Redesigning a nanobody against bacterial dihydrofolate reductase, step by step

The target is a bacterial dihydrofolate reductase, the enzyme that makes the tetrahydrofolate cells need to build DNA. The binder is a nanobody, a single antibody domain of 118 residues that grips mainly with three loops, CDR1, CDR2 and CDR3. Both chains are numbered sequentially from their first residue. Structures and outcomes alike were computed from modelled interfaces, not measured, so whether any of these designs really binds is unknown.

Target sequence: MICLTVIVDENLAIGYENRLLAHIPEDLKHFKEVTSGKVVVMGYNTYLSLPPKSRPLPNRTNVVLTRKDIAIDGVTVKHSVEEVLDMIKEDYAGQEVIIMGGQSIYTQFMPYADKLYITHVFRKFKADAYFPEISPEWEITELKGKRINVSSEYPHVFATYEKK

Starting nanobody: QVQLVETGGGLVQAGGSLRLSCATSGFTSRRVGEGWYRQAPGKERELVASINRRGKIEYADSVKGRFTISRDNAKNTISLEMNSLKPDDTAVYYCNILTYGRGLTANWGQGTQVTVSS

Predicted complex (target, then binder):
Amino acid sequence: MICLTVIVDENLAIGYENRLLAHIPEDLKHFKEVTSGKVVVMGYNTYLSLPPKSRPLPNRTNVVLTRKDIAIDGVTVKHSVEEVLDMIKEDYAGQEVIIMGGQSIYTQFMPYADKLYITHVFRKFKADAYFPEISPEWEITELKGKRINVSSEYPHVFATYEKK
Amino acid sequence: QVQLVETGGGLVQAGGSLRLSCATSGFTSRRVGEGWYRQAPGKERELVASINRRGKIEYADSVKGRFTISRDNAKNTISLEMNSLKPDDTAVYYCNILTYGRGLTANWGQGTQVTVSS
């Protein structure tokens, strides 16, 4: 099962100058809950953006998708979407595999996605990176987050999407 | 134009009841769900009760068993029946509808004041 996880603003923005748009402690906790004990797949720039103490992400199987011929200690490196799909089919059948960006990785894996874990922040940020359009075939099946708080710095909800 | 109009607030003694109503109109985007939120002075706005597209209802722990959310799609109204009111329930109550767009949009009413005296 291929799942995408992302934090977005009202326009599906995900980043600016290779940084997340906002620091939200509740989303960090939610991200850990969604991903712990699972395979996580990311682009090389996203891997490099992780804090050094969280690189590779602990208690998760880290997979980096890159065209570069490189090796990364503690990380499985794949060179194409097809290689990642083959790995999922052969080694992780019946398990959730979490795609955690960036923009190019989301775009490439969206056609294969079974579930979306999206944190929606009710702000508009300056951005240069975006999540792919969410077509009407996707429907929110669960909302978490008890506070859509206009006085909070970053009001947000946690949404789970599934195909109709 | 999108409108959400709350009514039914007021002053009530502890142990009393109120029924809030939210009239909705002008929505052209698909709805994710509807809810009631409240904001007490000096506090963040918090969820009180919600109902999603499929009819699943959630309540804040502090109001479970005392409050009931309902939705009448034919009348385009969302209601909150509040029983056994406590002074801690004093807040401005807001109707909210989440709608699909490019991302999600949160649509709010102007709010109605509920004051529970001891």
């Amino acid at each position: 099962m291929i799942c995408l996880t992302v934090i977005v603003d009202e326009n599906l923005a995900i980043g600016y100058e290779n940084r997340l748009l906002a620091h939200i402690p509740e989303d960090l906790k939610h991200f850990k809950e969604v991903t712990s004990g699972k395979v996580v797949v990311m682009g090389y720039n996203t891997y490099l953006s992780l804090p050094p103490k969280s690189r590779p992400l602990p208690n998760r199987t880290n997979v980096v998708l890159t065209r570069k011929d490189i090796a990364i200690d503690g990380v499985t490196v794949k060179h194409s979407v097809e290689e990642v799909l083959d790995m999922i089919k052969e080694d992780y059948a019946g398990q959730e595999v979490i795609i955690m960006g960036g923009q190019s990785i989301y775009t490439q894996f969206m056609p294969y996605a079974d579930k979306l874990y999206i944190t929606h922040v009710f702000r508009k940020f300056k951005a240069d990176a975006y999540f792919p359009e969410i077509s009407p075939e996707w429907e929110i099946t669960e909302l978490k987050g008890k506070r859509i708080n206009v006085s909070s710095e970053y009001p947000h909800v946690f949404a789970t999407y599934e195909k109709k | 134009q999108v409108q959400l109009v709350e009514t039914g607030g007021g002053l009530v003694q502890a142990g009393g009841s109120l029924r809030l109503s939210c009239a909705t109109s002008g929505f052209t985007s698909r709805r994710v769900g509807e809810g009631w939120y409240r904001q007490a002075p000096g506090k963040e706005r918090e969820l009180v009760a919600s109902i999603n597209r499929r009819g699943k209802i959630e309540y804040a722990d502090s109001v479970k068993g005392r409050f009931t959310i309902s939705r009448d799609n034919a009348k385009n109204t969302i209601s909150l029946e509040m029983n056994s009111l406590k002074p801690d329930d004093t807040a401005v109550y807001y109707c909210n509808i989440l709608t699909y767009g490019r991302g999600l949009t949160a649509n709010w009413g102007q709010g109605t004041q509920v004051t529970v005296s001891s």

The site on the target is a patch of strands with loops at its margins. Strand residues E133 to S135 and W138 to L143 run through the middle, offering greasy side chains (I134, I140, L143), acids (E133, E139) and exposed backbone. Around them lie the loop residues E10 and N11, then L12 and H120, and a greasy corner formed by F122 and I148. In the starting model, the nanobody's CDR3 covered much of this: L98 sat against F122 and I148, Y100 against I140, R102 against N11 and L12, and L104 against H120 and I140. G103 paired backbone to backbone with E10. From CDR2, R53 and R54 both formed salt bridges with the target's E139.

The first step made two mutations in CDR3, Y to R at position 100 and A to S at position 106. Together they were predicted to boost binding, and both were carried forward. Y100 had rested on the target's I140 and bonded to its backbone. R100 instead reached the backbone of S135 and W138 with its side chain and lay against Y161. S106 still touched F122, as A106 had. Nearby, the binder's R102 gained a salt bridge with E133, while R53 lost its own with E139. A likely reason for the gain is that arginine, long and polar, can hydrogen-bond to exposed backbone, though the two mutations were not separated.

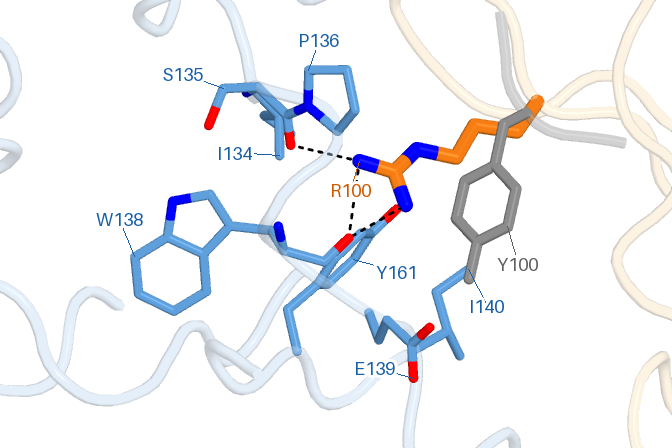
Close-up of Y100R, with the old side chain in gray, the new one in orange and target residues including S135, W138, I140 and Y161 in blue. Dashes in these pictures mark polar contacts in a single prediction; the text goes by what most predictions agree on, which may be fewer bonds.

The second step put three large aromatics into CDR3: N to F at position 96, R to F at position 100 and T to W at position 105. The predicted effect was strongly negative, so the best design so far stood. Before the change, N96 only grazed I148, R100 held the backbone of S135 and W138, and T105 lay against E10. The model could not settle on a reliable placement for any of the three new side chains, so the contacts cannot say which one did the harm.

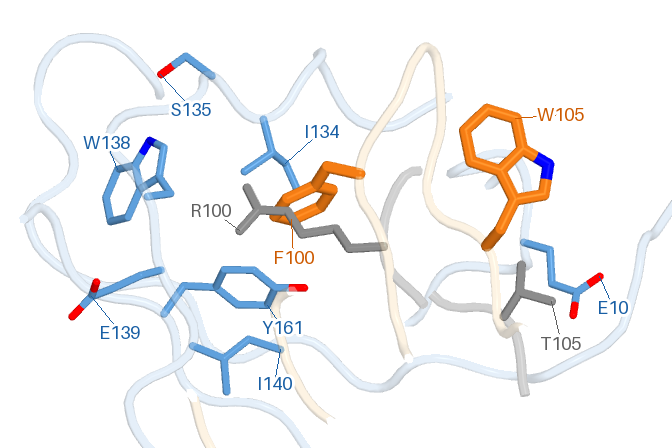
Close-up of R100F and T105W, with target residues including E10, S135, W138 and Y161.

Next came L to Q at position 98 and S to L at position 106, both in CDR3. This pair was predicted to bind far more weakly and was dropped. L98 had been pressed against F122, whereas Q98 only skimmed L143 and I148. L106 did touch both F122 and I148, and the binder's E44 gained a salt bridge with R147, but L104 lost a backbone hydrogen bond to H120. Polar glutamine is probably a poor replacement for leucine beside a greasy phenylalanine.

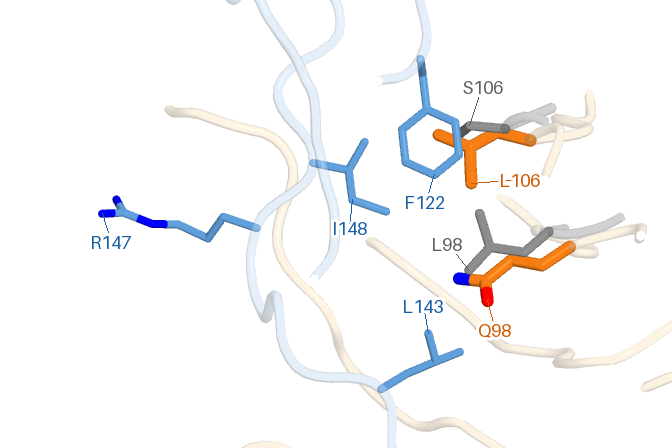
Close-up of S106L and L98Q, with target residues F122, L143, R147 and I148.

The fourth step changed R to N at position 30 in CDR1 and R to F at position 100 in CDR3. It was predicted to diminish binding, plainly though not drastically, and the best design so far was kept. Neither R30 nor N30 held a steady contact. F100 rested on I134 and Y161 but gave up R100's bonds to the backbone of S135 and W138, and R102 lost its salt bridge with E133. Phenylalanine's side chain cannot hydrogen-bond to backbone, which may account for part of the loss.

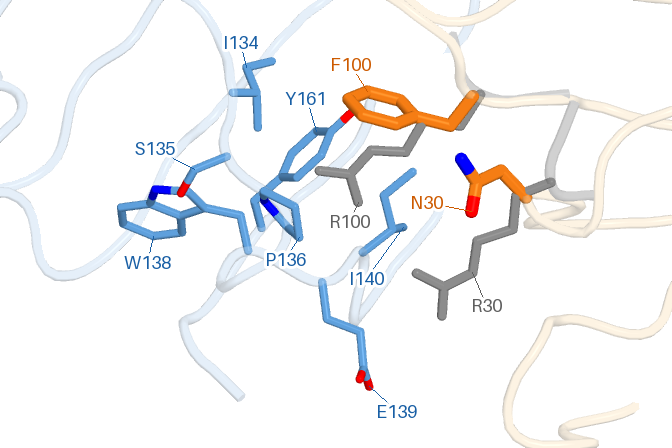
Close-up of R100F and R30N, with target residues including I134, S135, W138 and Y161.

In the fifth step, N became F at position 96 and R became Q at position 102, both in CDR3. The pair was predicted to be severely deleterious and went no further. F96 found no steady partner. R102 had lain against L12 and paired with the acid E133, while Q102 barely reached L12 and made no salt bridge. E44 gained one with R147, evidently not enough to compensate. Glutamine carries no charge to match E133, a plausible part of the trouble.

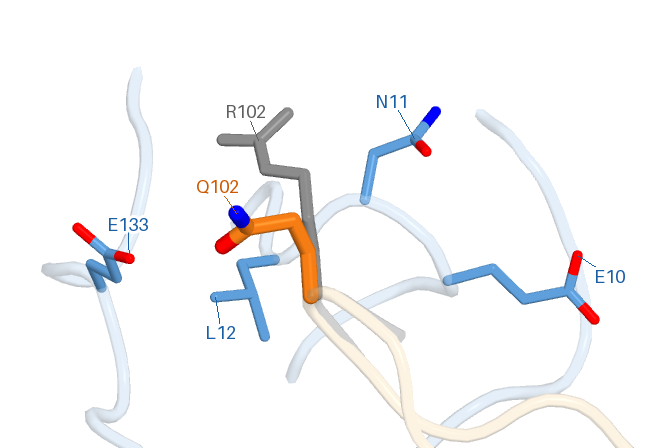
Close-up of R102Q, with target residues E10, N11, L12 and E133.

The sixth step combined R to K at position 30 in CDR1, R to Y at position 54 in CDR2 and L to G at position 98 in CDR3. It was predicted to weaken binding greatly, leaving the best design so far unchanged. K30, like R30, had no steady contact. Y54 only brushed E139 and I140 where R54 had formed a salt bridge with E139, and G98 lost L98's contact with F122. Losing a charge pair and a greasy side chain together probably hurt, but their shares are unknown.

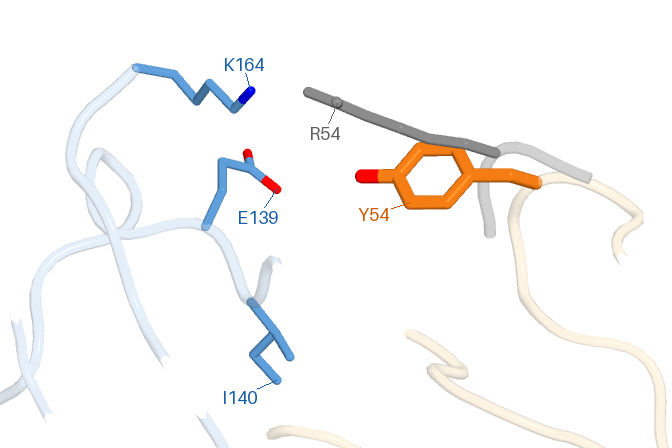
Close-up of R54Y, with target residues E139, I140 and K164.

The seventh step moved to the other loops, with G to A at position 33 and E to S at position 34 in CDR1, and N to L at position 52 in CDR2. The predicted effect was positive, and all three mutations joined the best design so far. N52 had no steady contact, but L52 settled against I140, T141 and L143. A33 just grazed L143, and S34 touched nothing steadily. Elsewhere in the binder, R30 now bonded to the backbone of P136, R53 regained its salt bridge with E139, and R100 shifted from Y161 to I134. The new greasy contact at position 52 is the likeliest contributor, though the three were never separated.

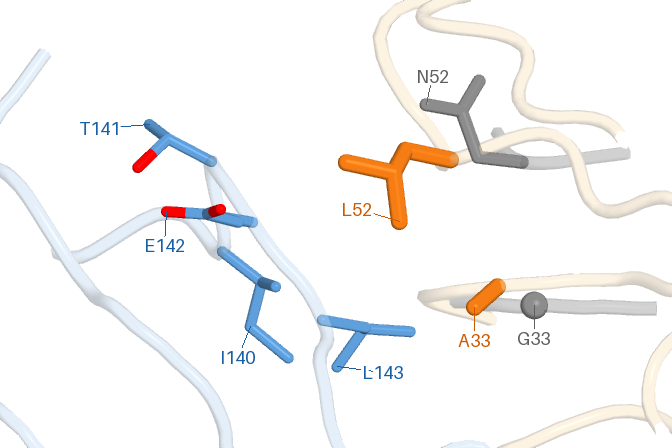
Close-up of N52L and G33A, with target residues I140, T141, E142 and L143.

Two CDR1 mutations followed, S to F at position 29 and R to I at position 31. Their predicted effect was neutral, and the best design so far was retained. None of the old or new side chains touched the target steadily. R30 lost its bond to the backbone of P136 and R100 its contact with I134, while T105 gained one with E10. Positions this far from the target probably have little direct influence.

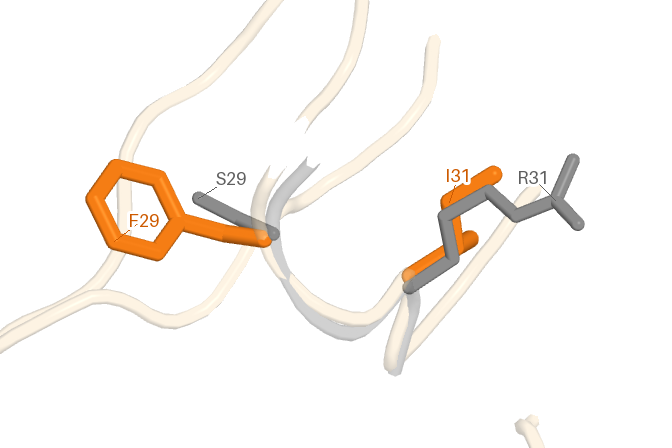
Close-up of S29F and R31I, with no target residue close enough to be drawn.

The ninth step changed L to I at position 98 and L to T at position 104, both in CDR3. It was predicted to bind far more weakly and was set aside. I98 kept F122 but exchanged I148 for V157. T104 still touched H120 and paired through its backbone with E10, but lost L104's contact with I140. R100 also lost its bond to the backbone of I134. Threonine is smaller and more polar than leucine, which may explain the lost contact with I140.

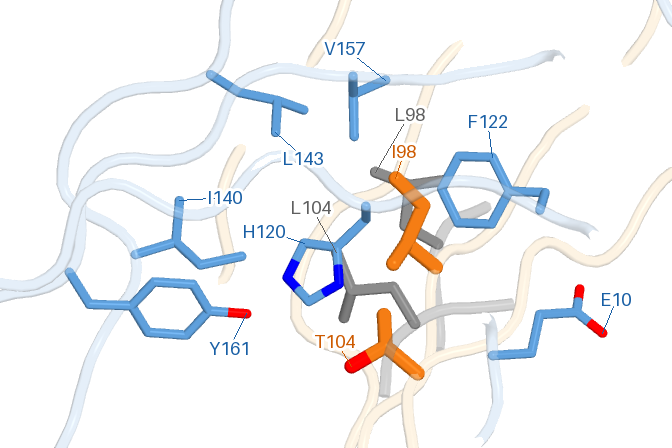
Close-up of L104T and L98I, with target residues including H120, F122, I140 and V157.

Three tyrosines were tried next, replacing E at position 58 in CDR2 and G and L at positions 103 and 104 in CDR3. The combination was predicted to be highly deleterious, so nothing was carried forward. E58 had barely met L143, but G103 paired with the backbone of E10 and L104 covered H120 and I140. None of the tyrosines was placed reliably, so the contacts leave the cause open. Crowding by such bulky side chains is one possibility.

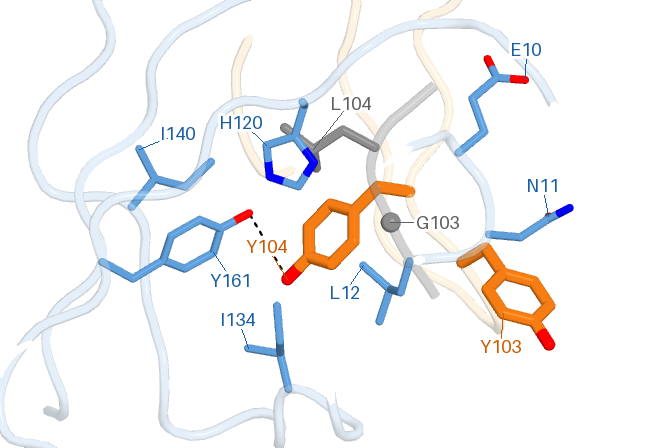
Close-up of L104Y and G103Y, with target residues including E10, H120 and I140.

The eleventh step paired R to S at position 30 in CDR1 with L to N at position 104 in CDR3. It was predicted to bind more weakly, and the best design so far held its place. R30 had bonded to the backbone of P136 and formed a salt bridge with E139; S30 did neither. N104 gave up H120 and I140 for a hydrogen bond to K124. The whole nanobody also shifted on the target, so the loss can't be pinned to one contact.

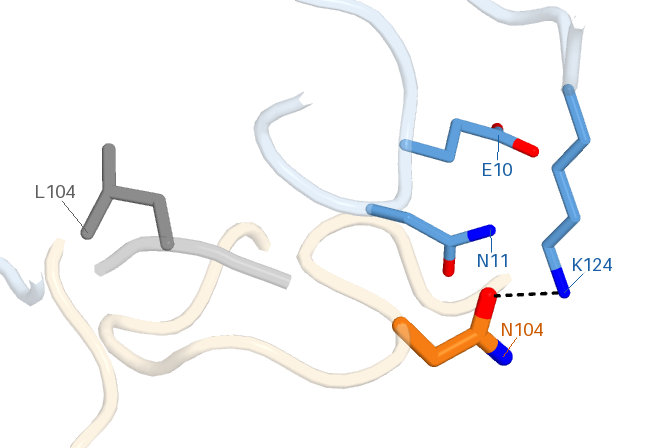
Close-up of L104N, with the old binder laid onto the new pose and target residues E10, N11 and K124.

In the twelfth step, L became T at position 52 and R became G at position 54, both in CDR2, and T became K at position 105 in CDR3. Binding was predicted to suffer badly, and the trio was rejected. T52 scarcely met I140, where L52 had covered I140, T141 and L143. G54 hardly reached E139, losing R54's contact there, although R54 had also sat near the like-charged K164. R53 lost its salt bridge with E139, while position 105 stayed marginal. The shrunken CDR2 side chains probably left this part of the strand poorly covered.

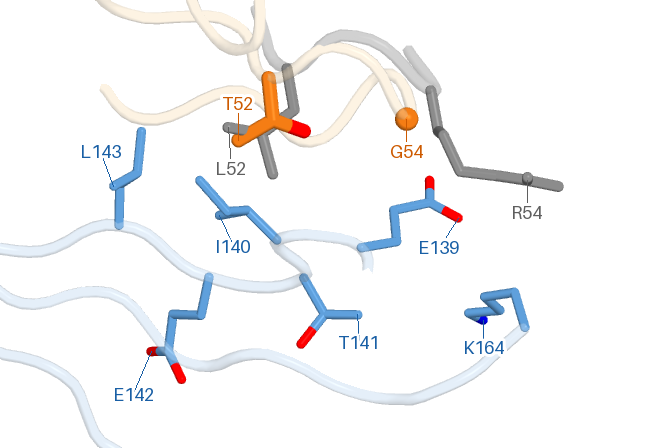
Close-up of L52T and R54G, with target residues including E139, I140, L143 and K164.

The thirteenth step altered three CDR3 residues, L to V at position 98, R to K at position 102 and G to P at position 103. It was predicted to diminish binding sharply and was not kept. V98 touched L143 rather than F122 and I148. K102 stayed on L12 but lost N11 and the salt bridge with E133, despite keeping a positive charge. P103 lay against E10 and L12 without G103's backbone pairing. A residue bulkier than glycine may not fit that close pairing.

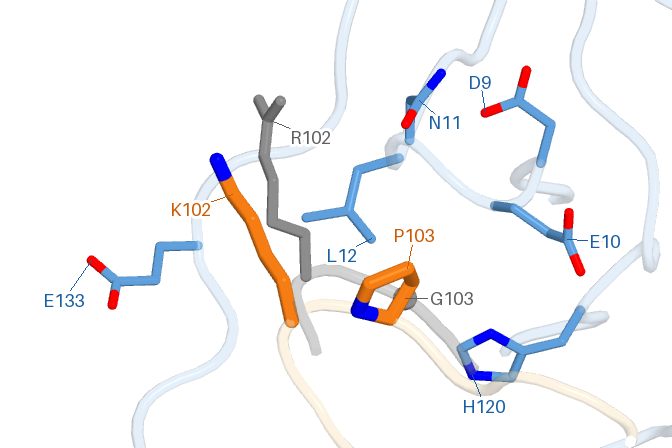
Close-up of G103P and R102K, with target residues including E10, N11, L12 and E133.

The next step returned to S to F at position 29 in CDR1, now with T to L at position 99 in CDR3. No real change in binding was predicted, and the best design so far stayed as it was. Neither position touched the target steadily before or after; the only difference was that T105 settled against E10. With no direct contacts at stake, a neutral result is unsurprising.

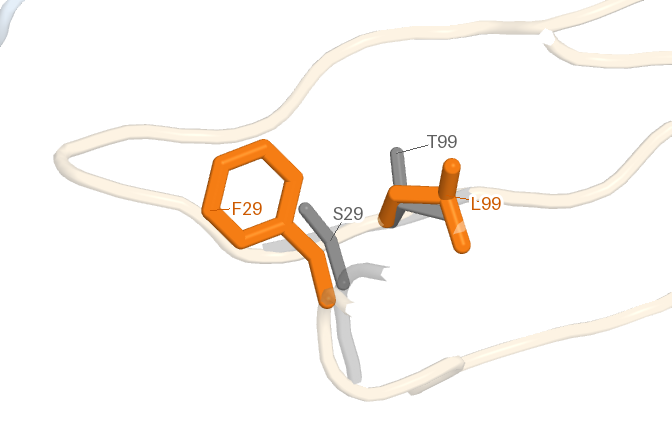
Close-up of S29F and T99L, with no target residue close enough to be drawn.

The fifteenth step changed R to H at position 53 in CDR2, and R to K at position 102 and G to T at position 103 in CDR3. The predicted effect was strongly negative, so these mutations were discarded. H53 lost R53's salt bridge with E139, K102 barely met L12 and again missed E133, and T103 touched E10 and L12 without the backbone pairing. New contacts from Y37 to I148 and from R100 to Y161 did not make up for this. Fewer charge pairs with the target's acids may be one reason.

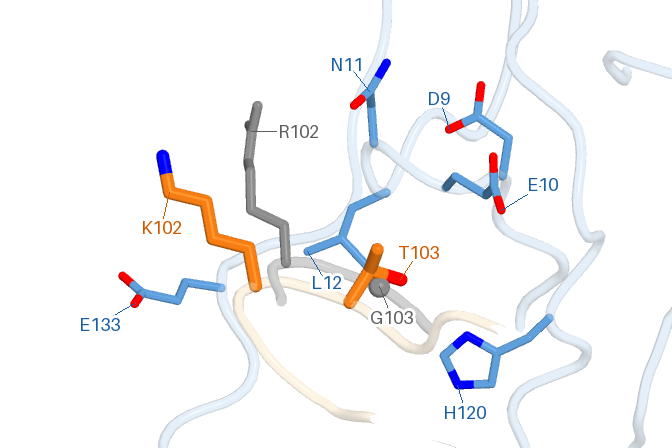
Close-up of G103T and R102K, with target residues including E10, N11, L12 and E133.

The sixteenth step changed E to N at position 58 in CDR2, and N to S at position 96 and S to G at position 106 in CDR3. It was predicted to be markedly deleterious and was not adopted. N58 and S96 lost even the faint touches of E58 on L143 and N96 on I148, and G106 only grazed F122, where S106 had rested against it. R102 also lost its salt bridge with E133. Glycine has no side chain to cover F122, but these small changes do not fully explain so large a drop.

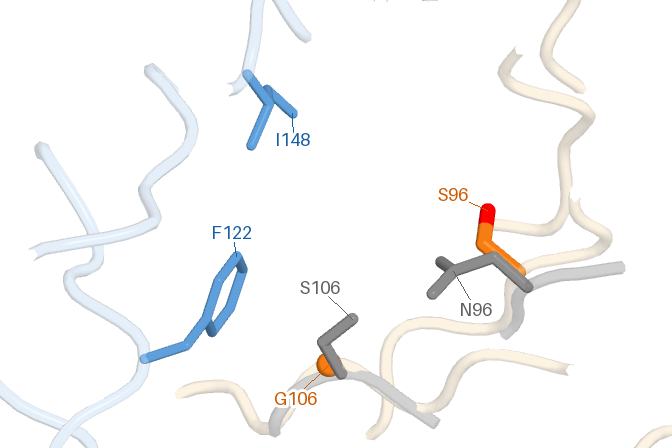
Close-up of S106G and N96S, with target residues F122 and I148.

The overall best was therefore the design from the seventh step, carrying Y100R, A106S, G33A, E34S and N52L. It was predicted to bind far more tightly than the starting nanobody.

Final nanobody: QVQLVETGGGLVQAGGSLRLSCATSGFTSRRVASGWYRQAPGKERELVASILRRGKIEYADSVKGRFTISRDNAKNTISLEMNSLKPDDTAVYYCNILTRGRGLTSNWGQGTQVTVSS

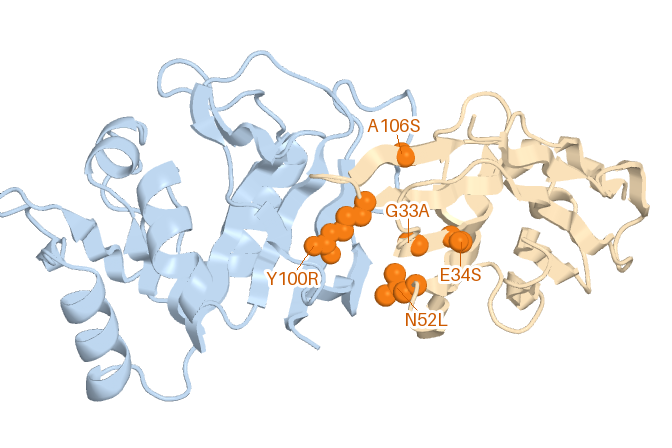
The whole final complex, with the target in pale blue, the binder in pale orange and the side chains that differ from the start as orange spheres.

What does this target seem to want? Every step changed at least two residues, so these lessons are what the predictions favor, not proof about single positions. Along the central strand, they favor a long, hydrogen-bonding arginine at binder position 100, reaching the backbone of I134, S135 and W138; both designs with phenylalanine there fared worse. They favor arginine at 102, between L12 and the acid E133, since glutamine and lysine both lost the salt bridge in poor combinations. Arginines at 53 and 54 suit E139, and their replacements also appeared only in designs that fell far behind.

The greasy parts of the site call for greasy side chains. Leucine at 98 covers F122 and I148, and glutamine, glycine, isoleucine and valine all came with large losses. Leucine at 104 suits H120 and I140 better than threonine, tyrosine or asparagine appeared to, and leucine at 52 covers I140, T141 and L143. Position 103 is best left as glycine, to keep its backbone pairing with E10, and 106 as a small serine against F122. Bulk at 96 and polar or shrunken replacements at the greasy contacts are best avoided. Positions 29, 31 and 99, which do not touch the target, look freer to change, but the predictions show no gain from changing them.